Interviewer: The target is a YdcF family protein from an Alphaproteobacteria bacterium.

Target sequence: MNWLRRLFLLAGLTLGAGFFWFGGMVWFTSTLPQKVQDSRSHTDGIVVLTGGSERIDAALDLLARGRARILLVSGVHQHTNERVLAELSKVTPDLFNCCVELGRAATDTVGNATETAAWVHRKSIKTLRLVTSAYHMPRSLVEFRRLLPHVRIIAHPVFTNSVKINDWWRWPGTTTFLAGEYNKYIISLVRDRFILVPSSNKES

Starting binder sequence: MSRAERKRIAEKMLALTSSDEDDGELRAVIEKFRNSEPDDNAPLDELRALLAEIKATGKSPGYIDEMEGFLNR

Predicted complex (target, then binder):
């Protein structure tokens, strides 16, 4: 008899966890950006997170159109140079030479935020345009706002044809991909709440 | 494909990798390919297998197709 009660409790806990996970998944996808809300405001800087040509192209186009004076490409591999990025993009070498910095320290979203915080401090940036894919924006903002609490961040999502966020339930590949992003988003929230990287509260 | 072509293709692929995904293994395999000799196809075969595996999981759907395009010319 006690064995049957344990099975019912396990089943109920499993179903309850599945229900909350699925409800959170639906909520997460419904809150993903559907469009660029602010495409025109000037910022002191732009940061773009590496991940396909569409992100980099969007950021370089924003820089070329004068939406900021400087650009950081965060998470660049050590063997990626300016020539490779220029070959993948449409901007002039003069723009790269004047205004684009390559950040090579980041290997994850926390690293992107850390690298950007250092750059923001060095360049005295007060307003920042964050360029990344729409599906990644919620997780990016968690990490960036945590490490950059006094910087005004304008989210600038990029929309890819391969991730169909409007109709995600019709596309098993998109569904699987967004579930992964949702799980990583939860992990970022848990880390933000319980296991924080200490923001240095240094005397000076 | 020549040693120079392998390096050029690998550097293009590395430029597309994401710092906000778990691309560490992908980067390591691309590095093996970058440094391989023209007559050694094992790194190329490993890279093609990894790209196919990533596509199957849906982990990084957009730029994985771009990378395969570089390899297939």
């Amino acid at each position: 008899m006690n064995w049957l009660r344990r099975l019912f409790l396990l089943a109920g806990l499993t179903l309850g966890a599945g229900f909350f996970w699925f409800g959170g998944m639906v909520w997460f996808t419904s809150t993903l950006p559907q469009k660029v809300q602010d495409s025109r405001s000037h910022t002191d800087g732009i940061v773009v997170l590496t991940g396909g040509s569409e992100r980099i192209d969007a950021a370089l186009d924003l820089l070329a159109r004068g939406r900021a004076r400087i650009l950081l490409v965060s998470g660049v591999h050590q063997h990626t140079n300016e020539r490779v990025l220029a070959e993948l993009s449409k901007v002039t070498p003069d723009l790269f030479n004047c205004c684009v910095e390559l950040g090579r320290a980041a290997t994850d979203t926390v690293g992107n935020a850390t690298e950007t915080a250092a750059w923001v401090h060095r360049k005295s940036i007060k307003t920042l345009r964050l360029v990344t894919s729409a599906y990644h924006m919620p997780r990016s903002l968690v990490e960036f706002r945590r490490l950059l609490p006094h910087v005004r961040i304008i989210a600038h999502p990029v929309f890819t044809n391969s991730v169909k966020i409007n109709d995600w339930w019709r596309w098993p590949g998109t569904t699987t991909f967004l579930a992964g992003e949702y799980n990583k988003y939860i992990i970022s929230l848990v880390r933000d709440r319980f296991i924080l990287v200490p923001s240095s509260n240094k005397e000076s | 494909m020549s040693r120079a072509e392998r390096k050029r293709i690998a550097e293009k692929m590395l430029a597309l990798t994401s710092s906000d995904e778990d691309d560490g293994e992908l980067r390591a395999v691309i590095e093996k390919f970058r440094n391989s000799e023209p007559d050694d196809n094992a790194p190329l075969d490993e890279l093609r297998a990894l790209l196919a595996e990533i596509k199957a999981t849906g982990k990084s759907p957009g730029y994985i197709d771009e990378m395969e395009g570089f390899l297939n010319r």

Designer: All the structures and binding effects we discuss are computed predictions, not laboratory measurements.

Interviewer: What happens with alanine in place of the binder's Leu16 and glutamine in place of Ser60?

Designer: The modelled interface deteriorates sharply, and the binder cannot be placed reliably. Leu16 normally rests against the target's Gly52 and Ser53, while Ser60 only grazes its Phe177. Losing leucine's bulk is a plausible cause, but the substitutions aren't separated. The starting design remains the parent sequence.

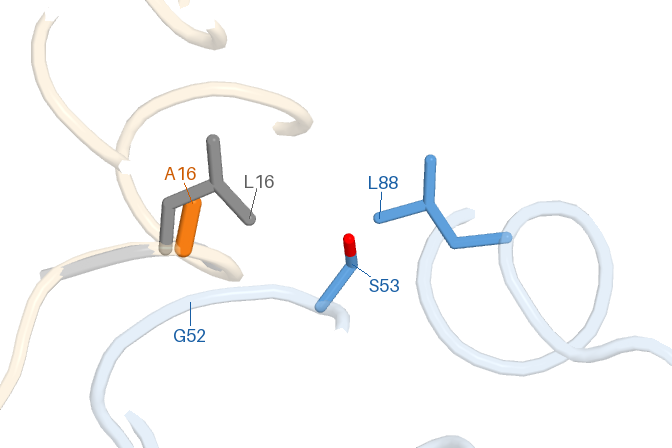
Alanine in place of Leu16 near Gly52, Ser53 and Leu88, with the old side chain gray, the new one orange and target residues blue. These views use one predicted model apiece and draw its polar contacts as dashes; the text follows the consensus of the predictions, so the two can differ.

Interviewer: And leucine in place of Ser18?

Designer: Predicted affinity is lower, so it is dropped. This loop serine hydrogen-bonds to the backbone of the target's Thr50. Leucine reaches Thr50 through its own backbone and leans on Gly51, but the binder's Ser19 loses its hold on target Thr50, Gly75 and Asp108. The larger side chain seems to displace the loop.

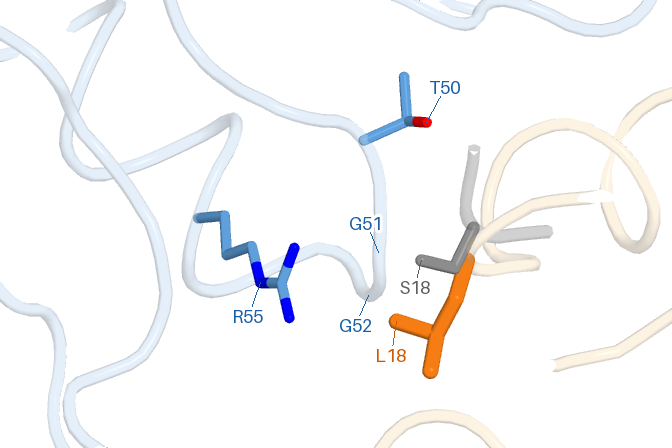
Leucine in place of Ser18, with target Thr50, Gly51, Gly52 and Arg55.

Interviewer: What about alanine in place of Lys12?

Designer: That is predicted to be neutral and isn't kept. In this parent sequence the lysine, on the first helix, only brushes the target's Val84, Glu87 and Leu88, so there is probably little to lose.

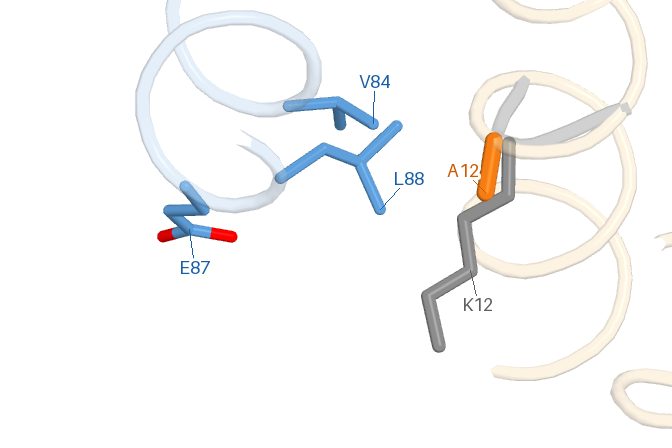
Alanine in place of Lys12, with target Val84, Glu87 and Leu88.

Interviewer: Leucine in place of Arg34, with methionine in place of Lys59?

Designer: Predicted affinity is about the same, and the parent sequence stays. Methionine settles against the target's Thr176 and Phe177, but leucine hardly reaches its His79, which arginine lay against. The binder's Pro61 also leaves Phe177. Gains and losses may cancel.

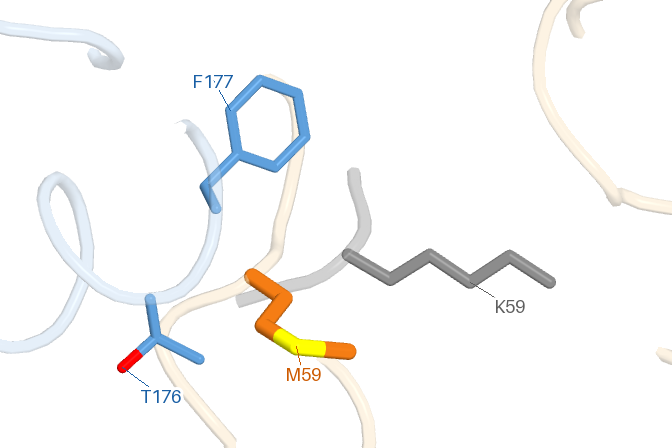
Methionine in place of Lys59, with target Thr176 and Phe177.

Interviewer: How does a variant with proline in place of Glu21 and arginine in place of Gly24 fare?

Designer: The modelled interface improves, and this becomes the parent sequence. Glu21, in the second helix, formed a salt bridge with the target's Lys184 but sat near its like-charged Glu181. Proline rests on target Asp108, and the new arginine skims Thr107. The binder's Asp20 trades its salt bridge to Arg55 for ones to Arg139 and Lys184. Less repulsion and a stiffer backbone may help, though neither substitution can be credited alone.

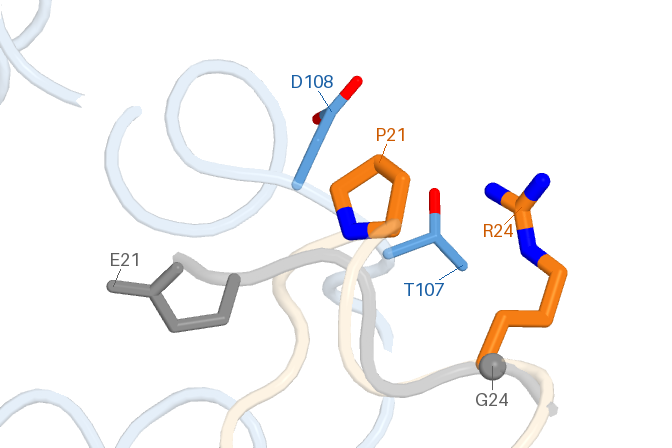
Proline in place of Glu21 and arginine in place of Gly24 near target Thr107 and Asp108, with the old binder overlaid on the new pose.

Interviewer: What does methionine in place of Leu16 do?

Designer: It is predicted to impair binding and is set aside. The backbone hydrogen bond to the target's Gly52 survives, but the close fit against Gly52 and Ser53 goes. Together with the alanine variant, this suggests that leucine's branched shape matters.

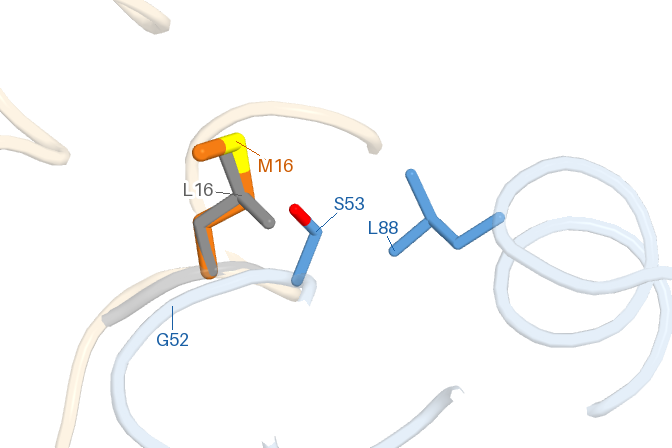
Methionine in place of Leu16, with target Gly52, Ser53 and Leu88.

Interviewer: Serine in place of Leu14, plus phenylalanine in place of Ser18?

Designer: The pair is predicted to be strongly deleterious, leaving no dependable binding position, so it is discarded. Serine removes the hydrophobic surface that met the target's His77, while phenylalanine may crowd the loop beside its Thr50 and Gly51. Either could be responsible.

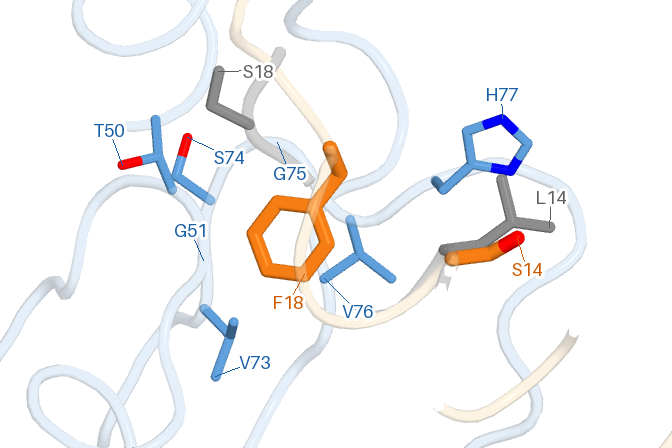
Serine in place of Leu14 and phenylalanine in place of Ser18, with target residues including Thr50, Gly51 and His77.

Interviewer: And tyrosine in place of Arg34?

Designer: This is predicted to stabilize the complex and is carried forward. Like arginine, tyrosine lies against the target's His79, and its flat ring may suit histidine better. The first helix also engages more: Leu14 reaches His79, and Glu11 meets the target's Val84 and hydrogen-bonds to Thr80 through its backbone.

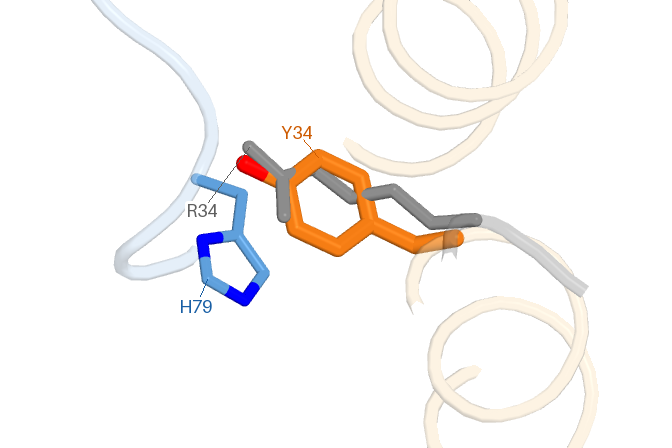
Tyrosine in place of Arg34, with target His79.

Interviewer: What about arginine in place of Leu14?

Designer: Predicted affinity is much lower, so leucine stays. Arginine still contacts the target's His77 and His79, but the binder's Glu11 and Ala15 lose their backbone hydrogen bonds to Thr80. The long, charged side chain probably unsettles the helix.

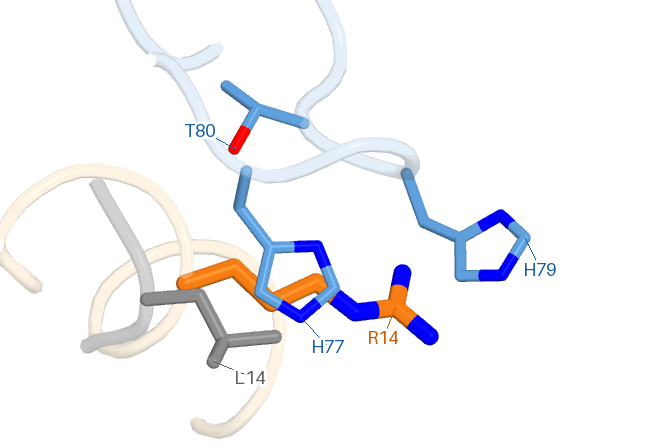
Arginine in place of Leu14, with target His77, His79 and Thr80.

Interviewer: Leucine in place of Lys12, together with phenylalanine in place of Leu14?

Designer: The modelled interface is essentially unchanged in quality, and neither is kept. Phenylalanine maintains contact with the target's His77 and His79, and leucine sits against its Glu87 and Leu88. The binder's Leu16 gains contact with Leu88, perhaps offsetting Glu11's lost bond to Thr80.

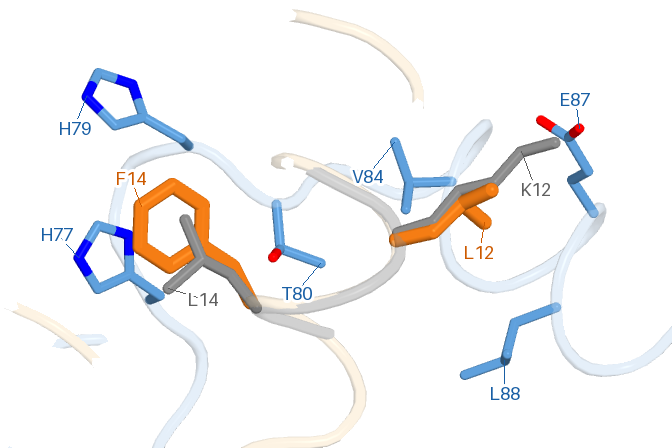
Leucine in place of Lys12 and phenylalanine in place of Leu14, with target residues including His77, His79, Glu87 and Leu88.

Interviewer: Asparagine in place of Ser60, with leucine in place of Phe70?

Designer: They are predicted to improve binding and join the parent sequence. Position 60, in a loop, goes from a glancing contact with the target's Ser162 to a backbone hydrogen bond. In the last helix, position 70 gives up touching target Leu88, while Glu66 regains a bond to the backbone of Ser53. These parts may seat better, but which substitution helps is unresolved.

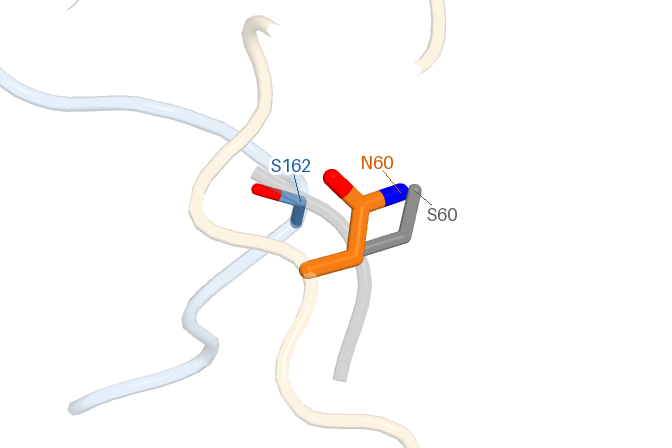
Asparagine in place of Ser60, with target Ser162.

Interviewer: Aspartate in place of Asn41 and serine in place of Thr57?

Designer: The variant is predicted to be neutral and isn't adopted. Both sit in the third helix, largely outside the interface. Position 41 makes no lasting contact either way, and position 57 merely brushes the target's Thr176 instead of Gly173.

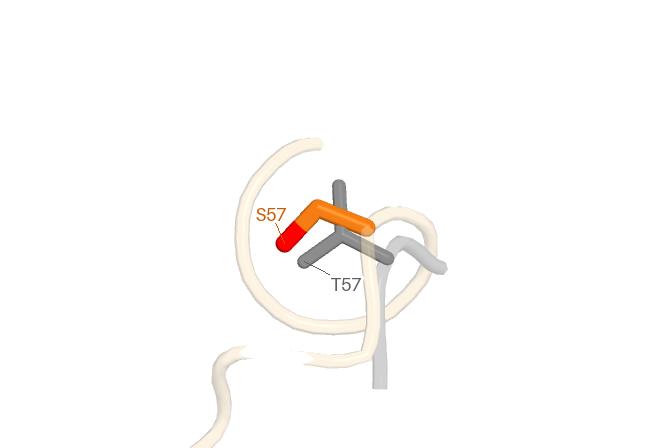
Serine in place of Thr57, with no target residue near enough to draw.

Interviewer: What do leucine in place of Lys12 and phenylalanine in place of Leu14 do in the current parent sequence?

Designer: Here they are predicted to destabilize the complex severely, with no reliable placement, and are rejected. Lys12 now forms a salt bridge with the target's Glu87, which it lacked when this pair was tolerated. Leucine cannot supply that charge, which may explain the difference, although phenylalanine could contribute.

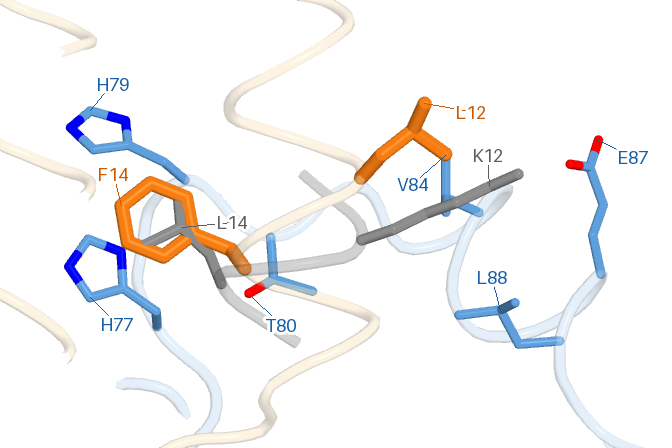
Leucine in place of Lys12 and phenylalanine in place of Leu14, with target residues including His77, His79, Glu87 and Leu88.

Interviewer: And leucine in place of Lys12 with asparagine in place of Asp45?

Designer: Predicted affinity is far lower, so the parent sequence stands. Leucine loses the target's Glu87 and Leu88 and only grazes Val84. Position 45 has no stable target contact before or after, so the lysine is the likelier cause, though it isn't isolated.

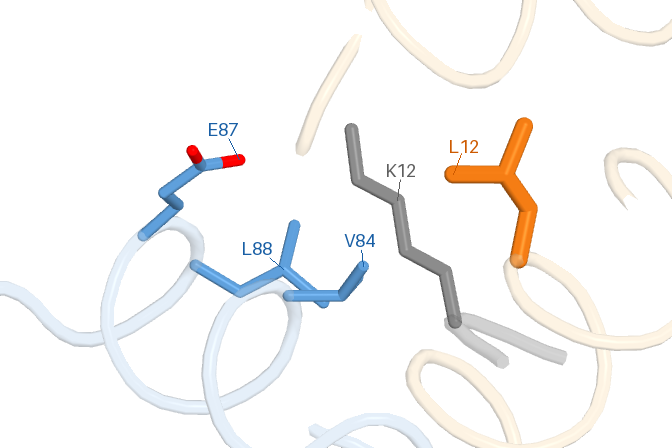
Leucine in place of Lys12, with target Val84, Glu87 and Leu88.

Interviewer: Lysine in place of Arg8, with asparagine in place of Glu66?

Designer: That is predicted to be deleterious and isn't retained. Position 8 stays at the fringe of the target's Glu87. Glu66 hydrogen-bonds to the side chain and backbone of target Ser53, whereas the shorter, uncharged asparagine scarcely reaches it, which probably accounts for the decline.

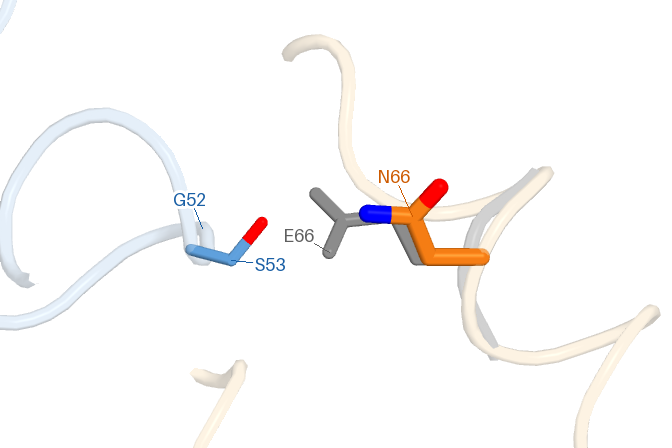
Asparagine in place of Glu66, with target Gly52 and Ser53.

Interviewer: Which design comes out best overall?

Designer: The one carrying Pro21, Arg24, Tyr34, Asn60 and Leu70. Its predicted binding is far better than the starting design's, and its interface is modelled with confidence.

Final binder sequence: MSRAERKRIAEKMLALTSSDPDDRELRAVIEKFYNSEPDDNAPLDELRALLAEIKATGKNPGYIDEMEGLLNR

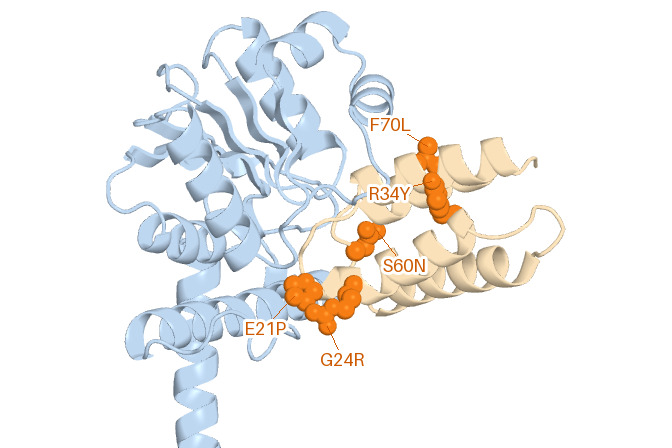
The final complex, with the target pale blue, the binder pale orange and side chains that differ from the start as orange spheres.

Interviewer: What does this target want from a binder?

Designer: The predictions favor leucine at binder position 16 against the target's Gly52 and Ser53, with glutamate at 66 bonding to Ser53. The target's His77 and His79 suit a hydrophobic side chain at 14, preferably leucine, and His79 suits tyrosine at 34.

They also favor small serines at binder positions 18 and 19, beside the target's Thr50 and Asp108, and aspartate at 20 between its Arg139 and Lys184. Pro21 with Arg24, and Asn60 with Leu70, are supported only as pairs.

What they discourage is bulk at 18, arginine at 14, replacing Leu16, shortening Glu66, and removing Lys12 once it pairs with the target's Glu87.